Side-chain swaps in a minibinder against FAD synthase

The target is FAD synthase from Halorhabdus utahensis, an enzyme that makes the cofactor FAD from FMN. The site combines a hydrophobic patch, polar loops and a helix bearing several charges.

Target sequence: MTTVVAQGTFDLLHPGHLHYLREAAGMGDQLHVILARRENVTHKDPPILPNEQRREMVAALDPVDEAIVGHDDDIFIPVERIDPDLLVLGYDQHHDRGDIADALAERGIDCVVRRASEYEPGYEGAVLSTGRIVERILETRD

Starting binder, 90 residues: GSKFNIFSPSDDIAPVRAKFKAHLDAVKKVGSYEGREELFDQIKAETKAEAEEAEAAAEASGSEEDIAAYRAKRRLYLDLILYEVLFFSN

In silico complex, binder last:
């Protein structure tokens, strides 16, 4: 049994999210997804949608076996409880995979770190970020 | 490669957790997201440098105190990296 963990905000869903989750699920037997809490997002605008709403939507996606909102006090509890065999980074997360593996090992988690590929749609006009979706809404409706 | 075990059951982790939280709280107080990202990157660089300095001190002395100090500083750095991965999402 190979347990995979993926992570993200997953605000306004788009095909890039589906590609990431499908690719991560294909690397193991079970896919657990950790969703960042709105109050824990510090480096950018927080997600538009509430924590539980985002969790509910992600949990319903075909490749996902479990979706978990991050912990309100100890942000590492979900990854410790999952105890994954693989952690899959998004295509644009350029962290040193060795440092991440070391960080997980410090917590007793023996985990390989992989990186997903970038989604390349086979059709024109895909909008592949929450920010661009919001821009499109503002440009066309206000 | 570190010469010292970075995990030890006898280490007191509570000060590391407190300092980690204090760093995140400081980042949250910055008024702009660009400023928050800059401060977080600065904190990462400073904690990495502190761990490297503590490693050198532990190598020189071999004392339990210096080794424990190194483990705490390295754990703090690695916690910041893991936080960044888990919560700086796409």
């Amino acid at each position: 049994m190979t347990t995979v963990v993926a992570q993200g905000t997953f605000d306004l869903l788009h095909p890039g999210h589906l590609h990431y989750l499908r690719e991560a699920a294909g690397m193991g037997d079970q896919l657990h997804v950790i969703l960042a809490r709105r109050e824990n997002v510090t480096h950018k605008d927080p997600p538009i949608l509430p924590n539980e709403q985002r969790r509910e939507m992600v949990a319903a996606l075909d490749p996902v076996d479990e979706a978990i909102v991050g912990h309100d006090d100890d942000i590492f509890i979900p990854v410790e409880r999952i105890d994954p065999d693989l952690l899959v980074l998004g295509y644009d997360q350029h962290h040193d995979r060795g440092d991440i593996a070391d960080a997980l090992a410090e917590r007793g988690i023996d985990c390989v770190v992989r990186r997903a590929s970038e989604y390349e749609p086979g059709y024109e006009g895909a909008v592949l970020s929450t920010g661009r979706i919001v821009e499109r809404i503002l440009e066309t409706r206000d | 490669g570190s010469k010292f075990n970075i995990f030890s059951p006898s280490d007191d982790i509570a000060p590391v957790r407190a300092k980690f939280k204090a760093h995140l709280d400081a980042v949250k107080k910055v008024g702009s997201y660009e400023g928050r990202e800059e401060l977080f990157d600065q904190i990462k660089a400073e904690t990495k440098a502190e761990a490297e300095e503590a490693e050198a001190a532990a190598e020189a002395s071999g004392s339990e105190e210096d080794i424990a100090a190194y483990r705490a500083k390295r754990r703090l750095y690695l916690d910041l990296i893991l936080y960044e991965v888990l919560f700086f999402s796409n």

All structures and binding outcomes here are computer predictions, not measurements. Each design is made from and compared with the current lead, initially the starting binder. Swapped residues belong to the binder, and the partners they touch belong to the target.

What does L78A/L82G do in helix 3, where Leu78 rests on target Asp102, Ala103 and Glu106, and Leu82 on Phe76, Ala103 and Leu104?

Prediction: This design is a far poorer predicted binder. Ala78 no longer reaches Asp102, and Gly82 only grazes Ile75 and Phe76. Lost hydrophobic packing is the likely cost, and glycine may also loosen the helix.

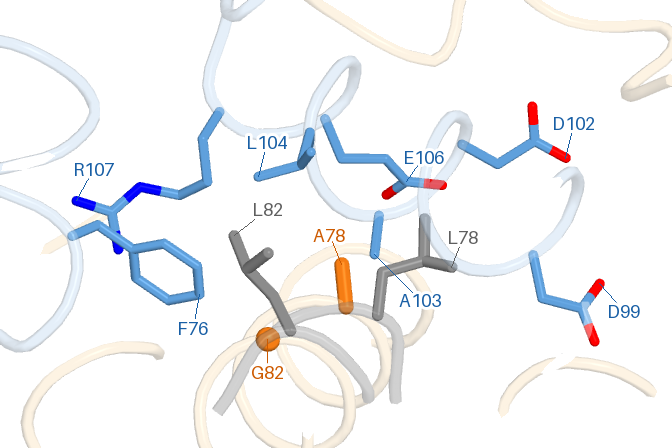
L78A/L82G, with old side chains gray, new ones orange and target residues, including Phe76, Ala103 and Leu104, blue. Dashes in these pictures mark polar contacts in a single prediction; the description keeps to bonds found in a majority of the models.

How does E84L/F88Y fare? Glu84 in helix 3 hydrogen-bonds to target His95, and Phe88 in the binder's tail lies against His43.

Prediction: The pair is predicted to be neutral and is not kept. Leu84 touches His95 without the hydrogen bond, and Tyr88 stays on His43. Either both swaps matter little or their effects cancel.

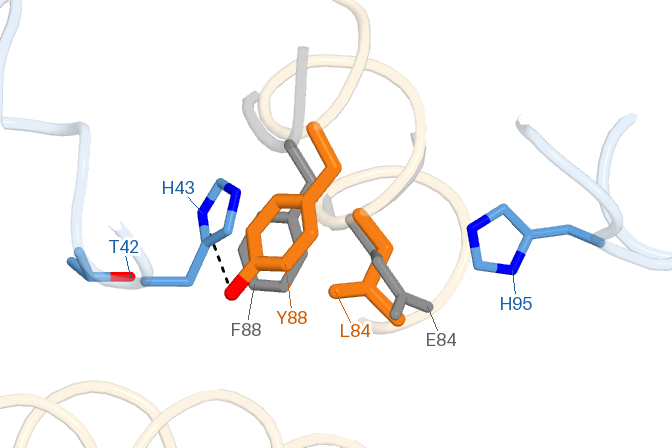
E84L/F88Y with target Thr42, His43 and His95.

What follows from V27M/D79E? Val27 in helix 1 brushes target Thr42, while Asp79 in helix 3 touches Phe76 and forms a salt bridge with Arg107.

Prediction: Predicted affinity decreases. Met27 adds no packing, and Glu79 keeps the bridge but approaches target Glu106, so repulsion between the acids may contribute.

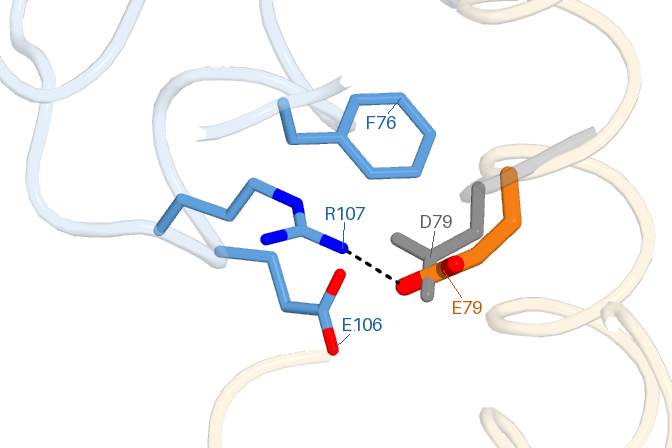
D79E with target Phe76, Glu106 and Arg107.

What about I6G/F88Y, given that Ile6 in the binder's opening loop leans on target Glu106 and Phe88 on His43?

Prediction: The design is predicted to bind more tightly and becomes the current lead. Gly6 hardly meets Glu106, Tyr88 remains against His43, and binder Tyr83 loses a hydrogen bond to Thr42. These contacts do not explain the gain.

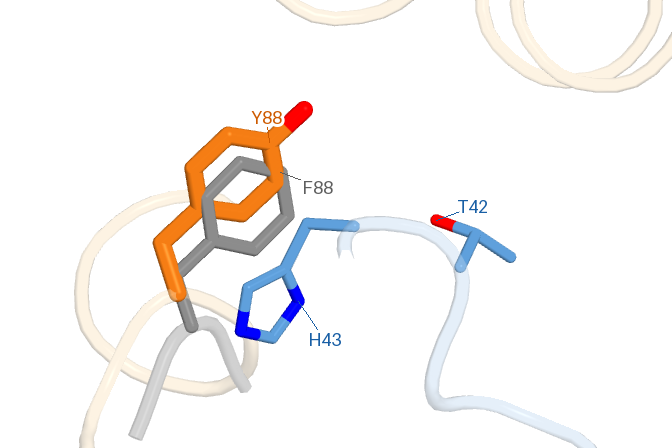
F88Y with target Thr42 and His43.

What happens with L86N/S89A? In the current lead, Leu86 in helix 3 contacts target Gln7 and Phe76, and Ser89 in the tail contacts Gln7.

Prediction: The pair is computed to be strongly unfavorable. Ala89 still meets Gln7, but Asn86 makes only glancing contacts, including Ile34, Ala36 and Ile75. A polar amide probably suits these nonpolar neighbors poorly.

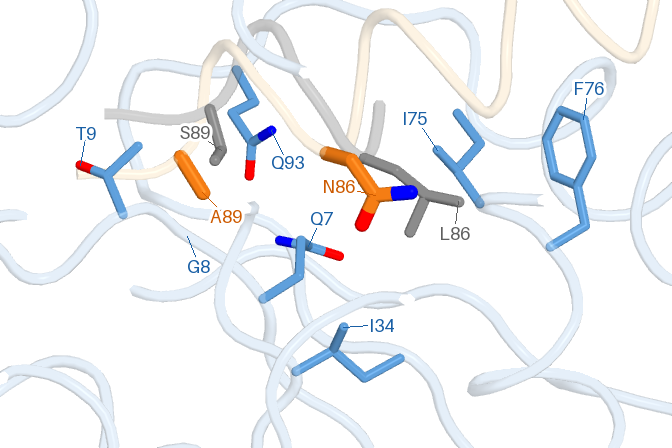
L86N/S89A with target Gln7, Ile34, Ile75 and Phe76.

How does R36H/S89N compare? Arg36 in helix 2 hydrogen-bonds to the backbone of target Thr42, and Ser89 sits against Gln7.

Prediction: This design is predicted to bind more weakly. Asn89 gains a hydrogen bond to Thr9, while His36 rests on His43 without bonding to Thr42. Losing arginine's reach or charge may outweigh the new bond.

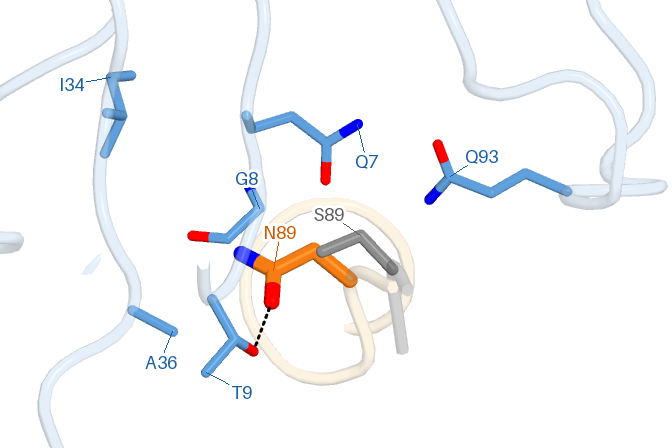
S89N with target Gln7, Gly8 and Thr9.

What does E84D/V85A do to helix 3? Glu84 hydrogen-bonds to target His95, and Val85 touches Leu89, His95 and Ile100.

Prediction: Predicted affinity increases, making this the current lead. Asp84 keeps the His95 bond and adds a hydrogen bond to His43 and a salt bridge to target Lys44. Ala85 gives up the Leu89 contact. The shorter acid seems better placed among these polar partners, though neither swap is tested alone.

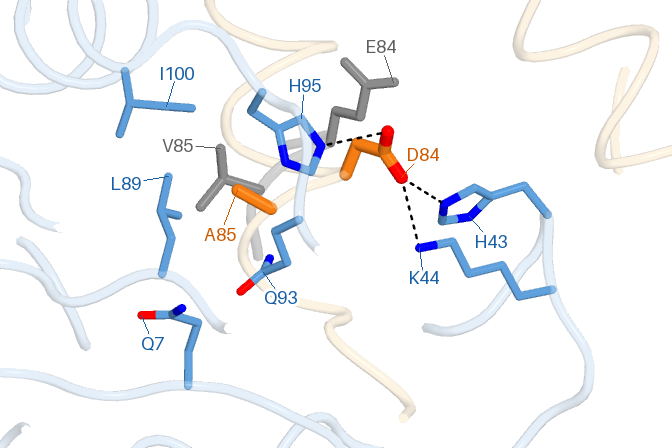
E84D/V85A with target His43, Lys44, His95 and Ile100.

What comes of Y83F/L86F? Tyr83 in helix 3 hydrogen-bonds to target Asn40, Thr42 and His43, and Leu86 lies against Gln7 and Phe76.

Prediction: The swaps are predicted to be deleterious together. Phe83 keeps its packing against His43 and Ile75 but, lacking the hydroxyl, loses the hydrogen bonds. Phe86 trades Phe76 for target Val79 and Leu87. Either change could be responsible.

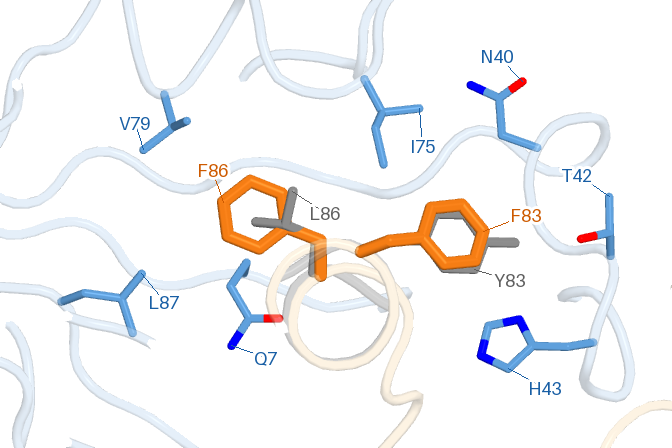
Y83F/L86F with target Gln7, Asn40, Thr42, His43 and Ile75.

How about F7R/R36N? The backbone of Phe7 in the opening loop bonds to target Glu106, while Arg36 bonds to Thr42 and touches His43.

Prediction: Predicted affinity decreases sharply. Arg7 pairs with target Glu80 but sits near the like charge of Arg107, and binder Gly6 loses its backbone bond to Glu106. Asn36 keeps arginine's contacts, so the cost may lie in the disturbed loop or the missing charge at position 36.

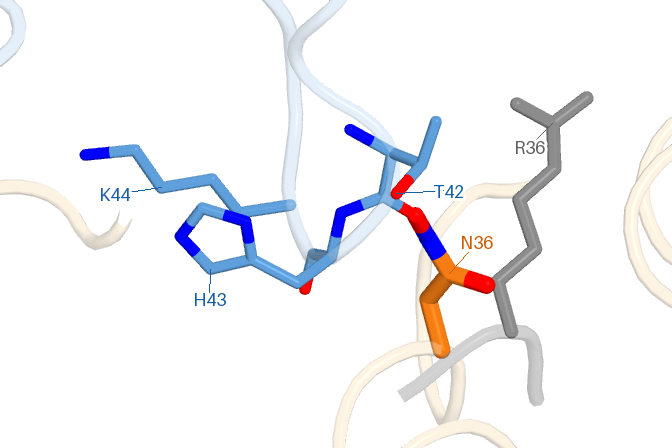
R36N with target Thr42, His43 and Lys44.

What is the effect of Y33L/D84Q? Tyr33 in helix 2 covers target Lys44, Asp45 and Pro46, and Asp84 links His43, Lys44 and His95.

Prediction: The result is a poorer predicted binder. Leu33 reaches only Lys44, and Gln84 merely touches His95. Both the smaller packing surface and the loss of the acid's polar bonds plausibly count.

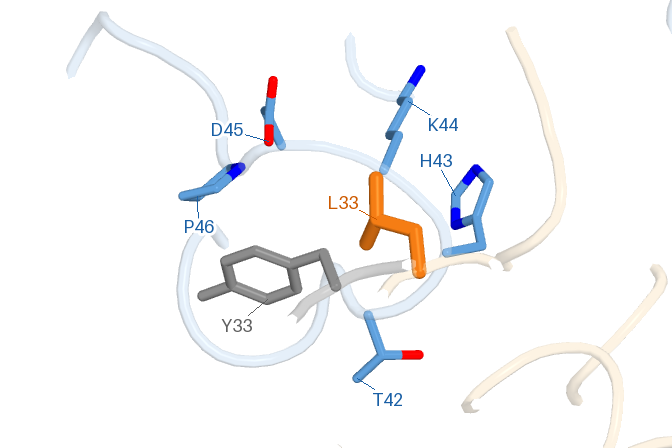
Y33L with target Lys44, Asp45 and Pro46.

Where does R75L/F87W take the design? In helix 3, Arg75 forms a salt bridge with target Glu106 near Arg107, and Phe87 nestles among Ala36, Asn40, Val41 and Ile75.

Prediction: The combination is computed to be unfavorable. Leu75 touches Glu106 with no charge to pair, and Trp87 loses Val41 while gaining a backbone bond to target Lys44. The missing bridge or the bulkier ring may be the cause.

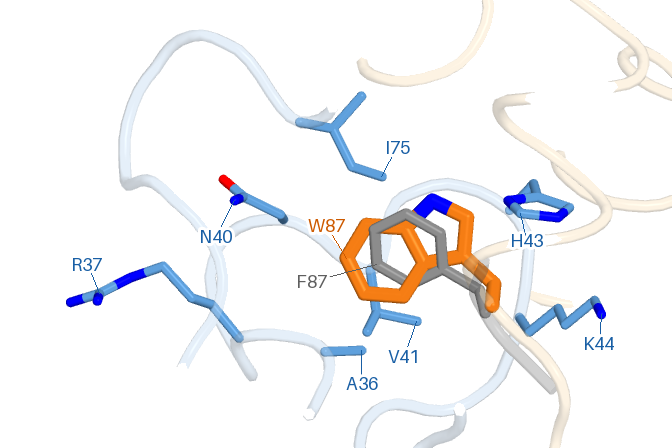
F87W with target Ala36, Asn40, Val41 and Ile75.

What does R36Y/R75Q bring, when Arg36 bonds to the backbone of target Thr42 and Arg75 pairs with Glu106?

Prediction: The design is predicted to bind much more weakly. Tyr36 only rests on His43, Gln75 has no lasting partner, and binder Arg74 loses its bridge to Asp102. Giving up polar links on both sides of the site probably adds up.

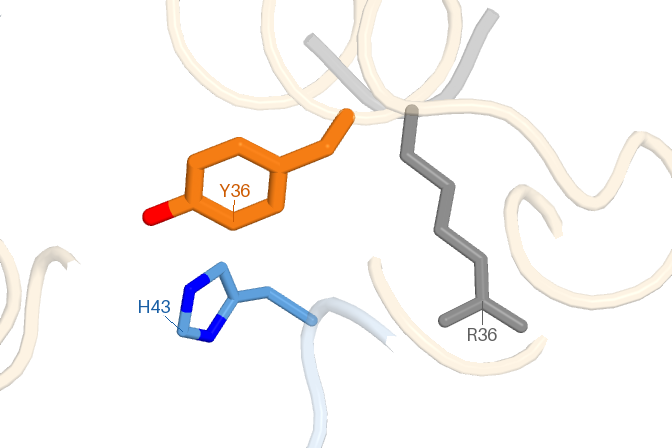
R36Y with target His43, the old binder overlaid on the new pose.

How does A85L/F87M fare? Ala85 touches target His95 and Ile100 and bonds through its backbone to Gln93, while Phe87 contacts Ala36, Asn40, Val41 and Ile75.

Prediction: Predicted affinity is about unchanged, and the current lead stays. Leu85 extends to target Gln7, Leu87 and Leu89 but loses the Gln93 bond, and Met87 retains just Asn40 and Ile75. Gains and losses may balance.

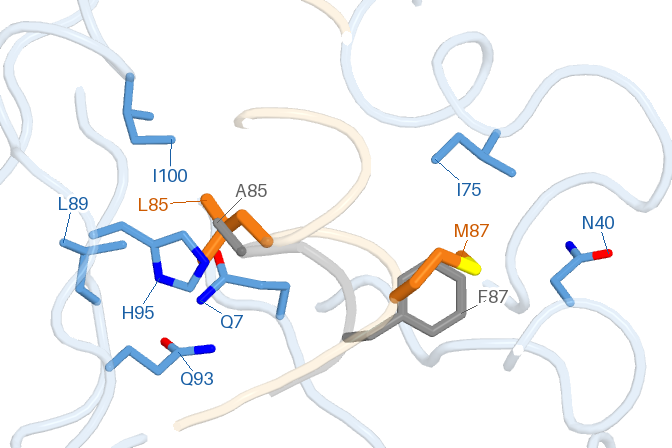
A85L/F87M with target Gln7, Asn40, Ile75, Leu89 and Ile100.

What happens with R36N/A85H, where Arg36 engages target Thr42 and His43, and Ala85 meets Gln93, His95 and Ile100?

Prediction: The pair is predicted to be highly deleterious. Asn36 holds the same partners and His85 reaches target Gln7, Leu87 and Leu89, but binder Tyr83 loses its bonds to Thr42. Arginine may support the grip on this loop in a way asparagine cannot.

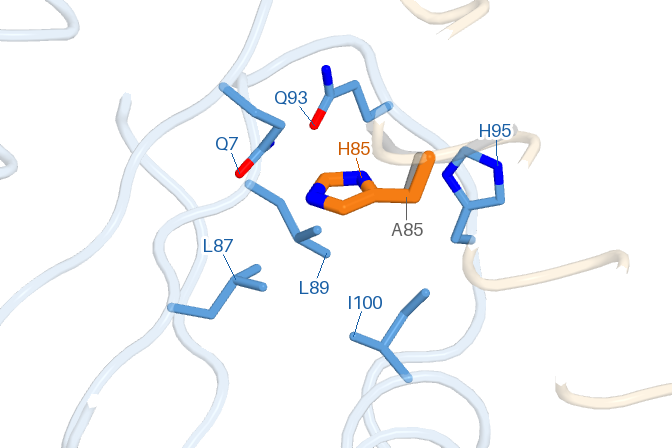
A85H with target Gln7, Leu87, Leu89, His95 and Ile100.

And what of A85H/F87M, starting again from Ala85 beside target His95 and Ile100, and Phe87 beside Val41 and Ile75?

Prediction: This pair is predicted to be neutral and is set aside. His85 hydrogen-bonds to Gln7 and Gln93, and Met87 keeps the ring's partners while adding His43. Histidine is tolerated here, which suggests that R36N drives the previous design's loss.

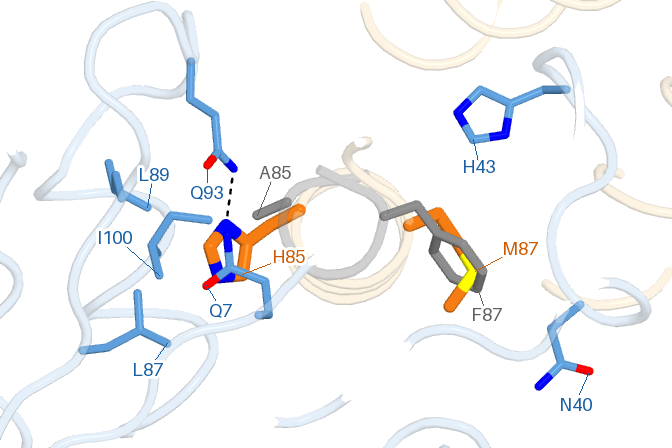
A85H/F87M with target Gln7, Asn40, His43 and Gln93.

What follows from K44V/F87M? The binder's own Lys44, in helix 2, has no consistent target contact, while Phe87 sits among target Ala36, Asn40, Val41 and Ile75.

Prediction: This is a better predicted binder and becomes the current lead. Val44 also stays off the target, while Met87 adds packing against His43 and a backbone bond to target Lys44. Flexible methionine may fit well, but its earlier pairings are neutral, so an indirect effect of Val44 is also possible.

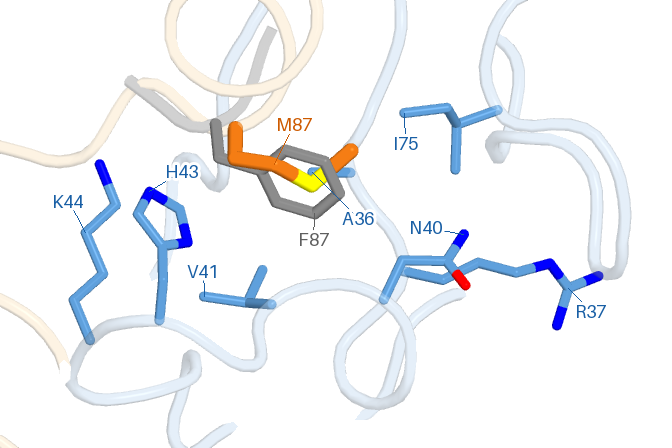
F87M with target Ala36, Val41, His43, Lys44 and Ile75.

How does Y33V/L82N compare? Tyr33 spans target Lys44, Asp45 and Pro46, and Leu82 presses against Phe76, Ala103 and Leu104.

Prediction: Predicted affinity decreases steeply. Val33 loses Pro46, Asn82 loses Leu104, and binder Leu86 comes away from Phe76. As with glycine at position 82, poorer cover of the hydrophobic patch is a likely contributor.

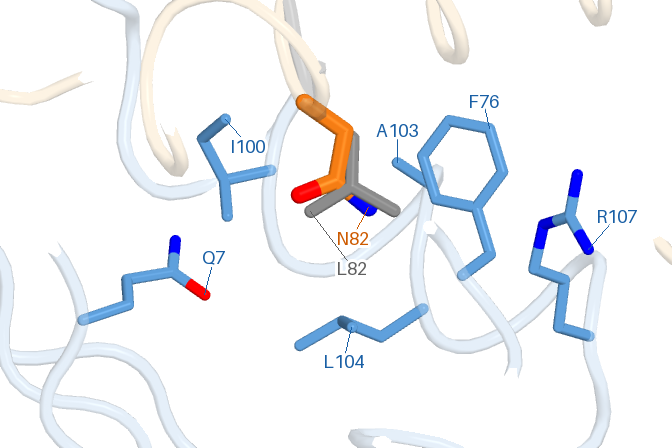
L82N with target Phe76, Ala103 and Leu104.

What does R74N/M87L do? Arg74 in helix 3 forms salt bridges with target Asp99 and Asp102, and Met87 touches Ala36, Asn40, Val41, His43 and Ile75.

Prediction: The design is predicted to bind about as tightly, so the current lead stands. Asn74 has no stable partner, and binder Leu87 keeps all of methionine's partners except Ala36. The bridges appear dispensable, perhaps because water competes for those charges.

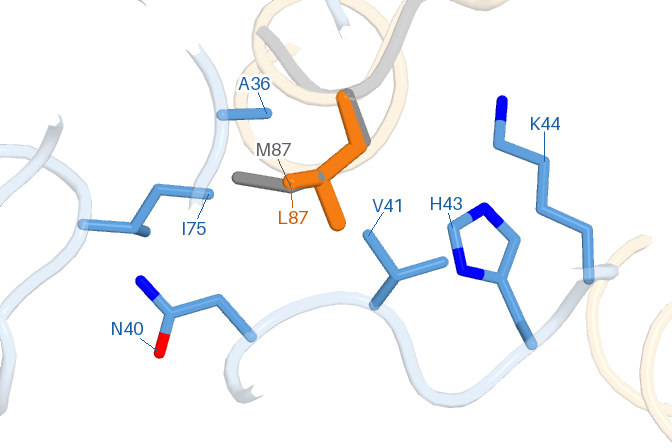
M87L with target Ala36, Asn40, Val41, His43 and Ile75.

What comes of V27Q/M87Y, with Val27 now against target His43 and Met87 among Ala36, Asn40, Val41, His43 and Ile75?

Prediction: The pair is computed to be unfavorable. Gln27 still touches His43, while Tyr87 gains a hydrogen bond to Asn40 but loses Val41, His43 and the backbone bond to target Lys44. Like tryptophan, tyrosine may be too large here, though Gln27 could share the blame.

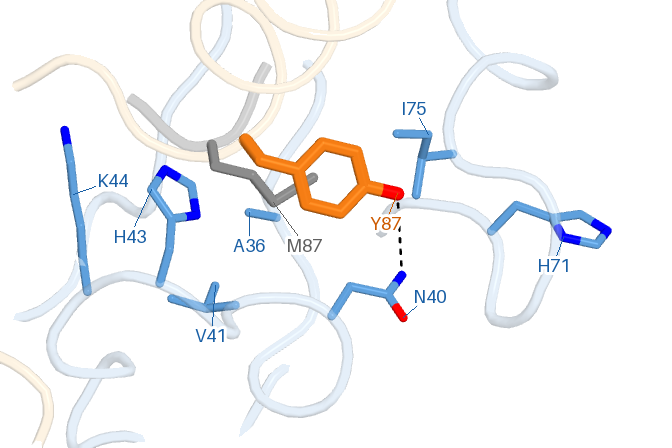
M87Y with target Asn40, Val41, His43 and Ile75.

The best design overall carries I6G/K44V/E84D/V85A/F87M/F88Y and is predicted to bind far more tightly than the start, with a confidently modelled interface.

Final sequence: GSKFNGFSPSDDIAPVRAKFKAHLDAVKKVGSYEGREELFDQIVAETKAEAEEAEAAAEASGSEEDIAAYRAKRRLYLDLILYDALMYSN

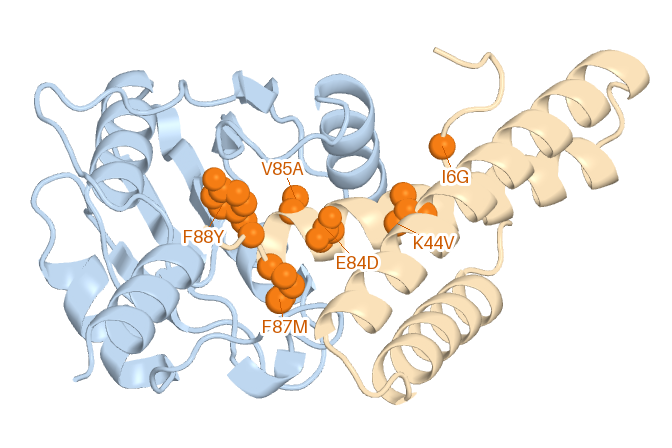
The final complex, with the target pale blue, the binder pale orange and side chains that differ from the start as orange spheres.

The predictions favor an interface carried by the binder's helix 3 and tail, with support from helix 2, although paired swaps leave each position's share uncertain. Leucines at binder positions 78, 82 and 86 cover the surface around target Phe76 and Ala103. Binder Tyr33, Arg36, Tyr83 and Asp84 hold the target stretch from Asn40 to Pro46 with a broad ring, a long cation, a hydroxyl and a short acid. Binder Arg75 and Asp79 complement target Glu106 and Arg107, and in the final model Tyr88 bonds to target Thr9 and Asp92.

Binder position 87 suits a medium-sized nonpolar side chain such as methionine or leucine, while positions 74 and 85 appear permissive. The predictions argue against shrinking the leucines or making them polar, replacing Arg36 or Arg75, trimming Tyr33, removing the Tyr83 hydroxyl or the Asp84 charge, lengthening Asp79, and placing tryptophan or tyrosine at position 87.